# An antibody Fv against an HMA domain-containing protein

The Fv covered a surface of the HMA domain-containing protein formed by two helices, a cysteine-bearing loop and neighbouring strands. VH lay mainly over the helices and VL over the strands.

Target: MSAQTDTPASVTTVYKVTGMSCGHCEGSVSGEISQIPGVTSVRAVASSGEVTVVSEAPLDDEAVRAAVDEAGFELAGKA

Starting Fv: VH: EVQLVQSGAEVKKPGASVKVSCKASGFTSTRLNIHWVRQRPGQGLEWIGWIFGRDGGTMFDPKFQGKARITVDASISTAYLELSRLRSDDTAVYYCSRNLGRYWGQGTLVTVSS VL: AVVMTQTPLSLPVTLGQPASISCKSSQSLALTEDINELNWFQQRPGQSPKRLIYLASRRDSGVPDRFSGSGSGTDFTLKISRVEAEDLGVYYCWQYRHLPFTFGQGTKLEIK

Co-folded model of the target and the binder:
């Protein structure tokens, strides 16, 4: 009997985003990715291009690419 | 369709200011990240700076600091480049651009002559 | 600031023949070994720049496959396998790894 659901899964995915050169870039990227349903945290690091996304379930990579594009940057892939 | 549409050509006297607009359409966010680029007659492209519409932050090539100001009016999805204390060597076409050069405005000719 | 040096500055060509343009940067443009923050633009007479290549080697959508980009670190090349009349204009490399972002001087592609 499962009146109580399991703890939500937490998935961490690292993306590589290019064109970030400062903290304002980090904020733009994290802000757009945070709007994807199921995202719980985003940390963008301009110096390495790494964007760490924690979500309730694996994200559609196209949704991430669209968010990065909307921020004005380029998704290069997954790390 | 994604578009960046700029304001029309301007003719100014030395010492004046000019404000060039760049209206974005086809993007879902009104928090525009916009680059500005200059091209003087017969010369190459020069990056001026950019603005982050989310927080209003700006960054400039040092040679344009104090000369150029960049702003965004999110309510009308429009970025602006303002140039002050114009000199004849500010005569150029000014472009706005987004997404690391994926999208460009049509350019705005600013002519500074006495 | 990072200096971007293009060679040649003027490139006369015969239609149907290959063309090659070099862009060298004064500092590495590598974000990673495989990711270089270098774009190529084409500017036809009287027009805005158009992005051809991003991340050194990736063709933008709608760009003919006769255009190719290669290189890494500090040395980059744009190639046109067979020049067509609509390819005439000025080509620029642009780096966005280091602020301030800088363009090469441009290479004018023109008919011999």
């Amino acid at each position: 009997m499962s009146a109580q659901t399991d703890t939500p899964a937490s998935v961490t995915t690292v993306y590589k985003v290019t064109g970030m050169s400062c903290g304002h870039c980090e904020g733009s990227v994290s802000g757009e990715i945070s709007q994807i349903p199921g995202v719980t945290s985003v940390r963008a690091v301009a110096s390495s291009g790494e964007v760490t996304v924690v979500s309730e379930a694996p994200l559609d990579d196209e949704a991430v690419r669209a968010a990065v594009d909307e921020a004005g940057f380029e998704l290069a892939g997954k790390a | 369709e994604v578009q960046l549409v700029q304001s029309g050509a301007e003719v100014k006297k030395p010492g004046a200011s000019v404000k060039v607009s760049c209206k974005a359409s086809g993007f879902t966010s009104t928090r525009l990240n916009i680059h500005w680029v200059r091209q003087r007659p017969g010369q190459g492209l020069e990056w001026i700076g950019w603005i982050f519409g989310r927080d209003g932050g700006t960054m400039f090539d040092p040679k344009f600091q104090g000369k150029a100001r960049i702003t965004v009016d999110a309510s009308i999805s429009t970025a602006y480049l303002e140039l002050s204390r114009l000199r004849s060597d500010d005569t150029a076409v000014y472009y706005c651009s987004r997404n690391l050069g994926r999208y460009w405005g049509q350019g705005t000719l600013v002519t500074v002559s006495s | 600031a990072v200096v971007m040096t293009q060679t040649p500055l003027s490139l006369p060509v015969t239609l149907g023949q290959p063309a090659s343009i070099s862009c060298k940067s004064s500092q590495s443009l590598a974000l990673t070994e495989d990711i270089n923050e270098l774009n190529w633009f084409q500017q036809r007479p009287g027009q805005s720049p158009k992005r051809l290549i991003y991340l050194a080697s990736r063709r933008d959508s709608g760009v003919p496959d006769r255009f190719s980009g290669s290189g890494s670190g500090t040395d980059f090349t744009l190639k046109i396998s067979r020049v067509e009349a609509e390819d005439l204009g000025v080509y620029y490399c642009w780096q966005y790894r280091h602020l301030p972002f800088t363009f090469g001087q441009g290479t004018k592609l023109e008919i011999k």

All structures and binding outcomes described here were predicted by computation, and none was measured. Numbering is sequential along each chain rather than by an antibody scheme. Binder residues are marked VH or VL, and unmarked residues belong to the target.

## The Thr18 strand and the Gly19 loop

The first candidate, carrying VH p.Phe52Ile with VL p.Leu55Tyr and p.Tyr96Arg, was predicted to bind far more loosely than the starting Fv, which remained the current lead. VH Phe52 had rested against Cys22, His24 and Cys25, VL Leu55 against Thr18, and VL Tyr96 against Gly19. The candidate could not be placed reliably on the target, so its contacts offered no explanation.

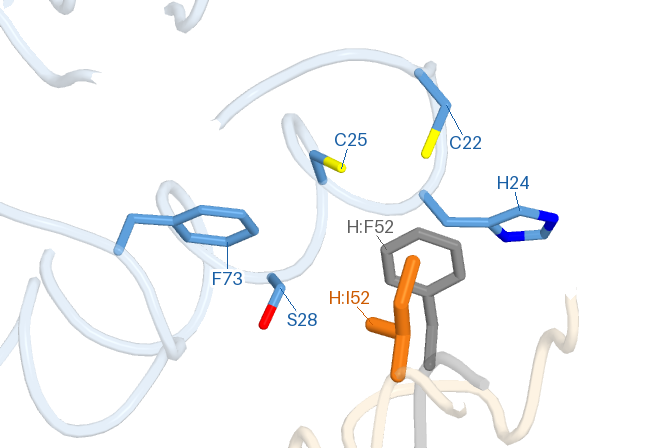
VH p.Phe52Ile beside Cys22, His24 and Cys25, with the old side chain gray, the new one orange and target residues blue. In every panel, a dashed line is a polar contact in that particular model; a bond that most other predictions lack is treated as absent in the text.

Swapped into the current lead, VH p.Arg102Ala and VL p.Glu37Thr greatly impaired predicted binding. VH Ala102 lost the arginine's salt bridge to Asp69. VL Thr37 still touched Thr18 but lacked the longer glutamate's hydrogen bond to the Gly19 backbone. Either loss could have mattered.

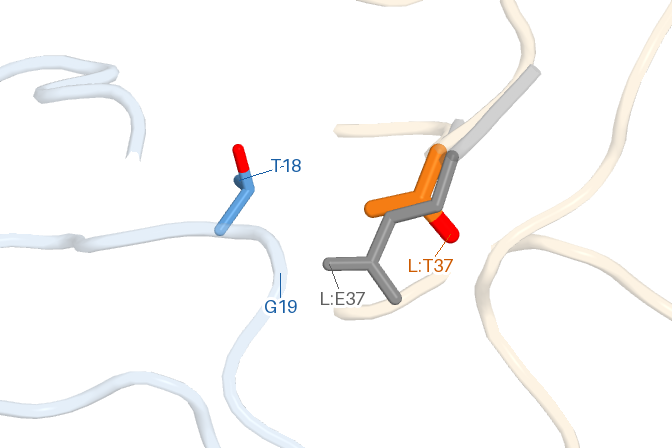
VL p.Glu37Thr beside Thr18 and Gly19.

The variant with VH p.Asp55Ser, VH p.Leu100Gln and VL p.Tyr96Lys was expected to bind much worse. VH Ser55 kept a hydrogen bond to His24 but lost the packing. VH Leu100 and VL Tyr96 had covered Gly19, whereas the glutamine engaged Gly72 and Glu74 and the lysine formed a salt bridge with Glu74. These new contacts apparently did not compensate.

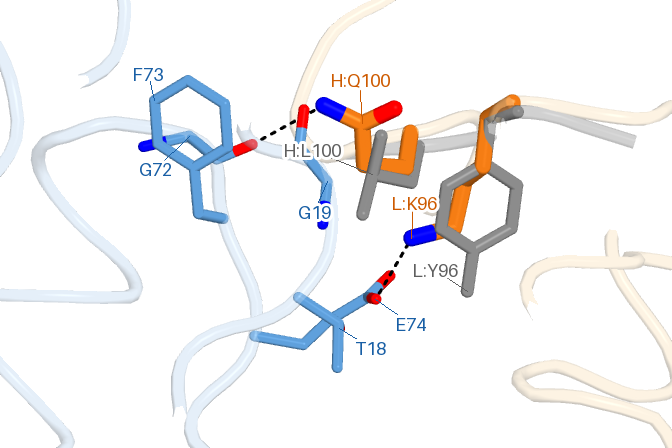
VH p.Leu100Gln and VL p.Tyr96Lys near Gly19, Gly72 and Glu74.

With VL p.Ile35Thr, p.Glu37Asn and p.Phe101Ser, the Fv was predicted to bind more loosely. The smaller, polar VL Thr35 and VL Ser101 gave up contact with Lys16 and Ser21, respectively. VL Asn37 hydrogen-bonded to Thr18 instead of the Gly19 backbone.

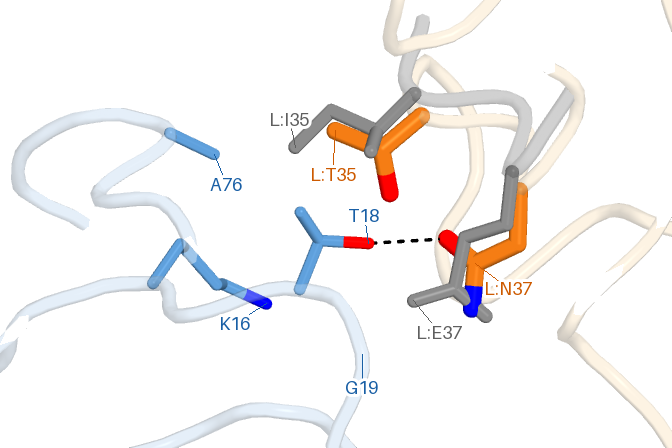
VL p.Glu37Asn and p.Ile35Thr near Lys16, Thr18 and Gly19.

Introduced into the current lead, VH p.Arg98Tyr with VL p.Ile35Gln and p.Glu37Tyr sharply weakened modelled binding. The tyrosines preserved the backbone hydrogen bonds to Glu70 and Gly19, but VL Gln35 only grazed Lys16, and packing elsewhere on Lys16, His24 and Glu74 disappeared. The bulky rings may have disturbed their neighbours.

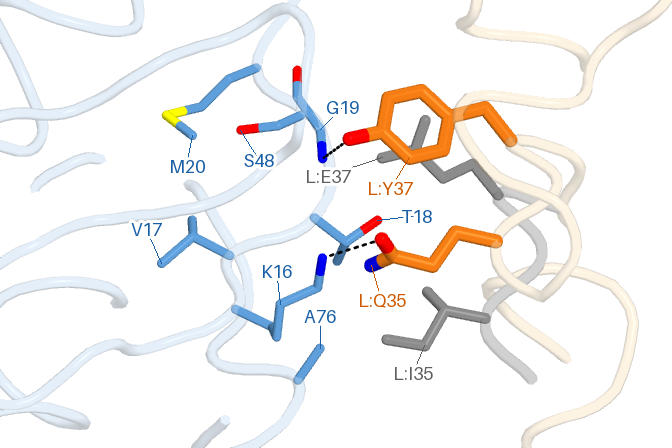
VL p.Glu37Tyr and p.Ile35Gln near Lys16, Thr18, Gly19 and Ser48.

The VL p.Ile35Gln, p.Glu37Asn and p.Arg58Tyr variant was computed to bind far worse. The original residues had supplied packing on Lys16 and Thr18 and hydrogen bonds to the Gly19 and Ala76 backbones. No dependable binding geometry emerged to show which of these survived.

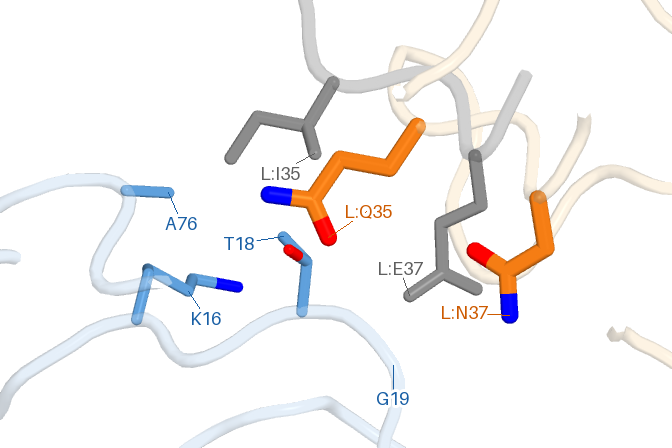
VL p.Ile35Gln and p.Glu37Asn with Lys16, Thr18, Gly19 and Ala76.

## Lys16 and the His24 helix

With VH p.Gly101Leu and VL p.Thr32Asp, the Fv was predicted to bind more tightly and became the current lead. VL Asp32 kept the threonine's packing against Lys16 and added a salt bridge, while VL Glu37 and VL Tyr96 gained hydrogen bonds to Thr18. Charge pairing was a plausible cause, although VH Leu101, which like the glycine made no steady contact, could have helped indirectly.

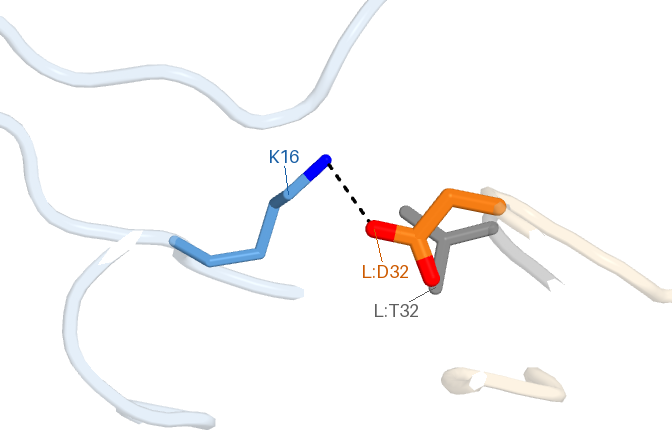
VL p.Thr32Asp beside Lys16.

Swapped into that lead, VH p.Arg54His with VL p.Ile35Asn and p.Arg97Leu boosted predicted binding, and all were carried forward. VH Arg54 had leaned on Gly27, whereas the compact histidine ring lay against His24, Gly27 and Ser28 and hydrogen-bonded to Ser28. VL Asn35 traded Lys16 and Ala76 for Thr18, and VL Leu97 dropped a marginal contact with Ser47. Nearby, VH Arg31 gained a salt bridge to Glu32. A closer fit to the helix may have contributed.

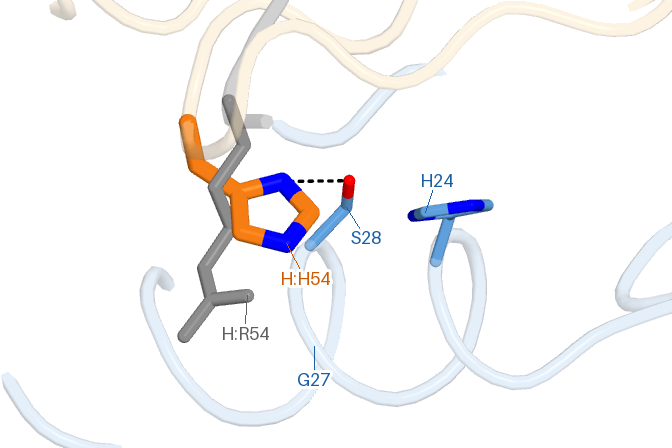
VH p.Arg54His beside His24, Gly27 and Ser28.

The VH p.Arg31Gln, p.His54Glu and p.Asp55Arg variant was expected to bind much worse than this new lead. VH Gln31 exchanged the Glu32 salt bridge for a hydrogen bond to Ser28. Neither VH Glu54 nor VH Arg55 held a stable contact, which suggested that CDR-H2 had loosened its grip around His24.

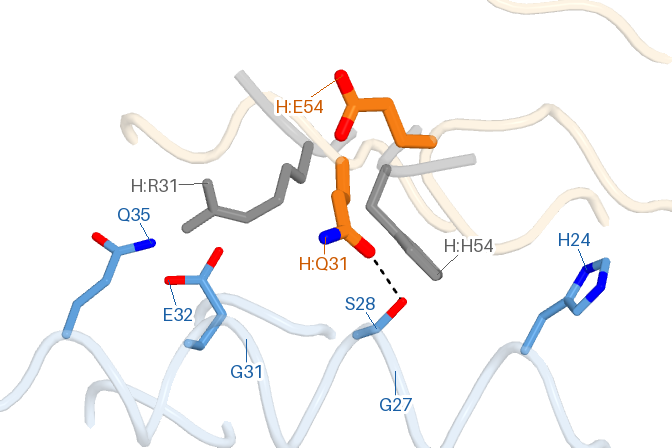
VH p.Arg31Gln and p.His54Glu near His24, Ser28 and Glu32.

With VH p.His54Trp and VL p.Asn35Ile and p.Glu37Leu, predicted binding was far looser. The larger VH Trp54 reached Gly31 but lost His24 and the Ser28 hydrogen bond. VL Ile35 returned to Lys16, and VL Leu37, whose side chain cannot hydrogen-bond, lay against Thr18 without the link to Gly19.

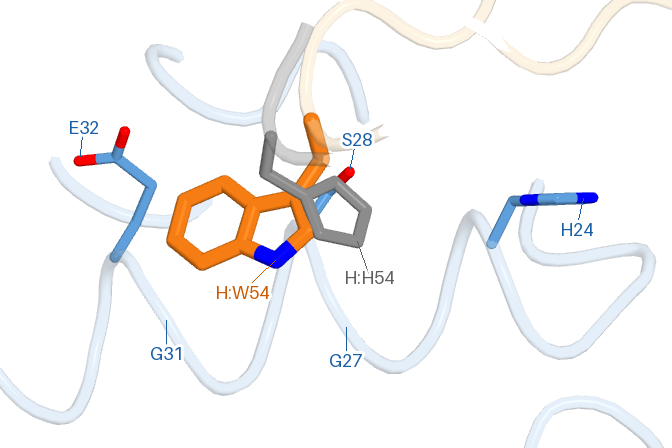
VH p.His54Trp near His24, Gly27, Ser28 and Gly31.

## The acidic rim and the helical face

Placed in the current lead, VH p.Asn33Glu, VH p.Leu100Ser and VL p.Tyr54Phe severely impaired computed binding. VH Glu33 touched Gly72 but lacked the asparagine's hydrogen bonds to Ser28 and the Ala71 backbone. The small VH Ser100 did not replace the leucine's nonpolar cover over Gly19 and Phe73. VL Phe54 retained the contact with Glu74, making the VH mutations the likelier causes.

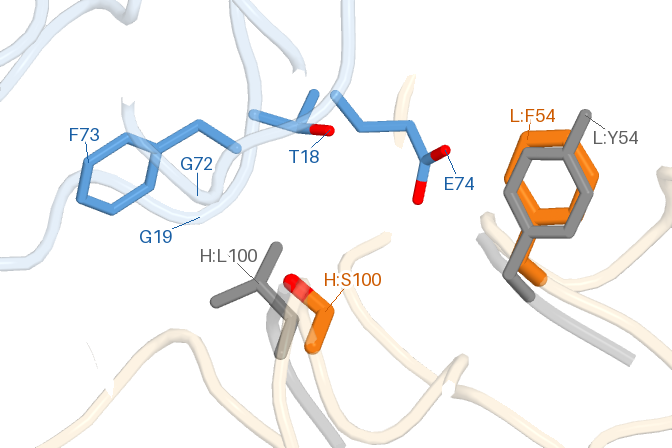
VH p.Leu100Ser and VL p.Tyr54Phe near Gly19, Phe73 and Glu74.

The variant combining VH p.Leu32Tyr, VH p.Asn99Arg and VL p.Leu31Ile was predicted to bind far worse. VH Arg99 formed salt bridges with Asp69 and Glu74 but lost the hydrogen bond to the Asp69 backbone. VL Ile31 scarcely reached Thr18 and Ser48, where the leucine had packed, and VH position 32 remained without steady contact. Bonds to Glu32 and Ser28 also disappeared, so added charge pairs were apparently not enough.

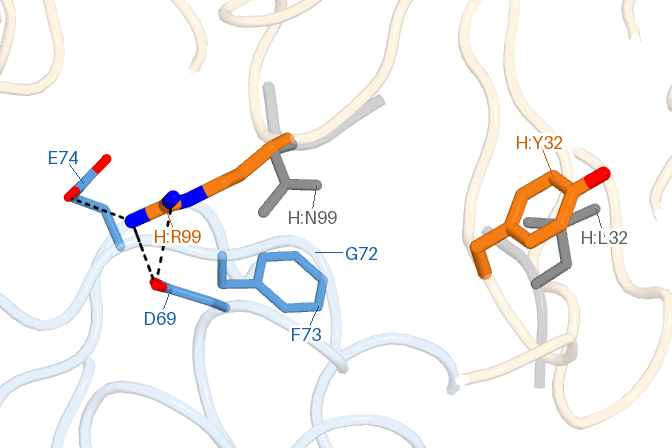
VH p.Asn99Arg and p.Leu32Tyr near Asp69, Gly72 and Glu74.

With VH p.Thr30Gly, p.Arg31Phe and p.Leu32Pro, the Fv was predicted to bind more tightly and became the current lead. VH Phe31 gave up the Glu32 salt bridge, VH Gly30 only brushed Glu32, and VH Pro32 made no stable contact. New hydrogen bonds instead joined VH Ser29 to Gln35 and VH Asn99 to the Asp69 side chain. Glycine and proline may have reshaped CDR-H1, since the mutated residues' own contacts did not explain the gain.

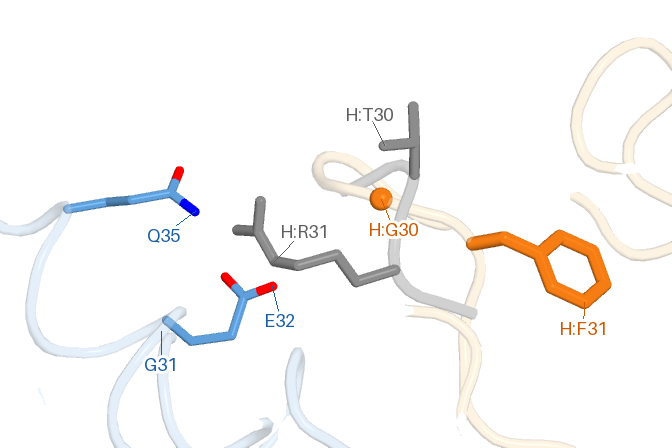
VH p.Arg31Phe and p.Thr30Gly near Gly31, Glu32 and Gln35.

Swapped into this lead, VH p.Phe52Leu, p.Gly57Leu and p.Arg102Gln greatly weakened modelled binding. VH Leu52 kept His24 and Cys25 but missed Cys22, which the broader aromatic ring had covered. VH Leu57 added packing on His24, and VH Gln102 lost a faint contact with Asp69. Hydrogen bonds from VH Ser29 to Gln35 and from VH Asn33 to Ser28 were also lost.

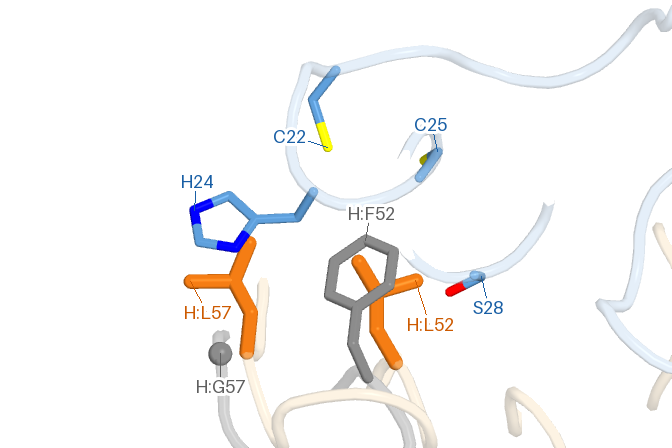
VH p.Phe52Leu and p.Gly57Leu beside Cys22, His24 and Cys25.

## The Ser48 loop and adjoining strands

The variant with VH p.Thr28Ile, VH p.Asn99Asp and VL p.Leu31Arg was expected to bind much worse. The Fv shifted on the target, and VL Arg31 merely skimmed Ser47, whereas the leucine had sat against Thr18 and Ser48. VH Ile28 kept its backbone hydrogen bond to Glu70 but lost the hydroxyl's. VH Asp99 no longer bonded to Asp69, possibly because the like charges repelled.

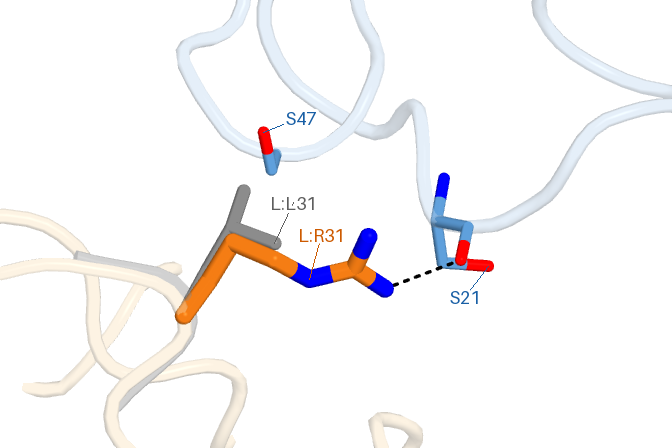
VL p.Leu31Arg near Ser21 and Ser47, with the old binder laid onto the new pose.

With VL p.Glu37Leu, p.Tyr54Leu and p.Leu55Tyr, the Fv was predicted to bind more loosely. VL Leu37 again lacked the Gly19 hydrogen bond, and VL Leu54 hardly reached Glu74, where the tyrosine ring had rested. VL Tyr55 added a hydrogen bond to Thr18 and packing against Glu74, apparently without offsetting these losses.

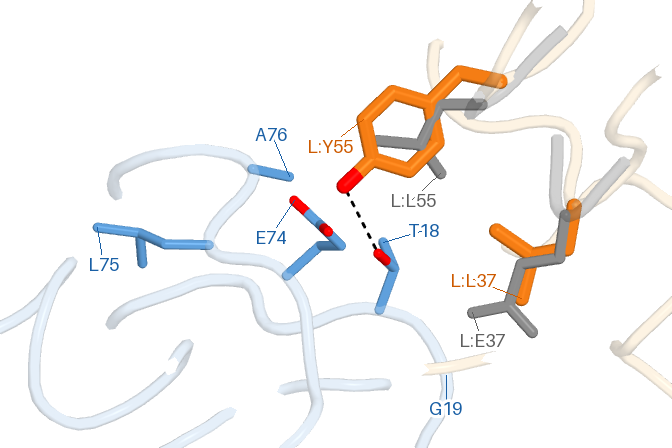
VL p.Leu55Tyr and p.Glu37Leu near Thr18, Gly19 and Glu74.

## The whole interface

Best design overall: VH: EVQLVQSGAEVKKPGASVKVSCKASGFTSGFPNIHWVRQRPGQGLEWIGWIFGHDGGTMFDPKFQGKARITVDASISTAYLELSRLRSDDTAVYYCSRNLLRYWGQGTLVTVSS VL: AVVMTQTPLSLPVTLGQPASISCKSSQSLALDEDNNELNWFQQRPGQSPKRLIYLASRRDSGVPDRFSGSGSGTDFTLKISRVEAEDLGVYYCWQYLHLPFTFGQGTKLEIK

This Fv carried VH p.Thr30Gly, p.Arg31Phe, p.Leu32Pro, p.Arg54His and p.Gly101Leu, together with VL p.Thr32Asp, p.Ile35Asn and p.Arg97Leu. It was predicted to bind far better than the starting Fv, through a confidently modelled interface.

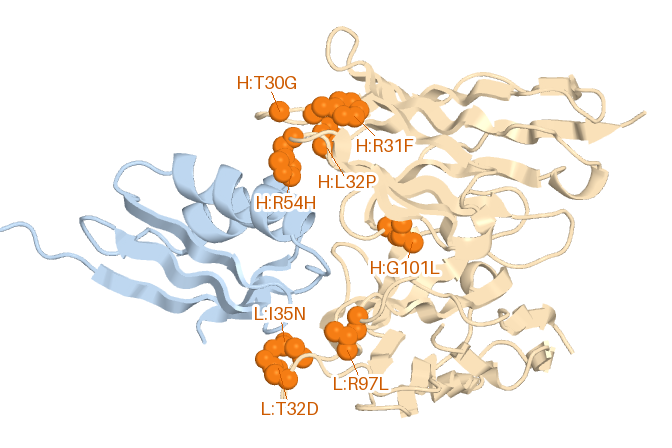
The final complex, with the target pale blue, the binder pale orange and side chains that differ from the start as orange spheres.

Because every candidate combined mutations, preferences at single positions remained inferences. On the helical face, the predictions favored aromatic VH Trp50 and VH Phe52 over the cysteines, with VH His54 and VH Asp55 both packing and hydrogen-bonding along the His24 helix. Neutral polar side chains suited the rest: VH Thr28 and VH Ser29 at Glu70, VH Asn33 at Ser28 and Ala71, and VH Asn99 at Asp69.

Toward the strands, they favored acidic VL Asp32 opposite Lys16, VL Glu37 at the Gly19 backbone, and VL Leu31 and VL Asn35 against Thr18. Bulky VH Leu100 and VL Tyr96 covered Gly19, while basic VL Arg51 and aromatic VL Tyr54 met Glu74.

The predictions disfavored every combination that replaced VL Glu37, removed the ring at VH 52, made VH 100 polar, or put a charge at VH 33, VH 99 or VL 96. A new salt bridge accompanied better predicted binding at Lys16, where packing was preserved, but not at Asp69 or Glu74, where it displaced existing packing or a backbone hydrogen bond.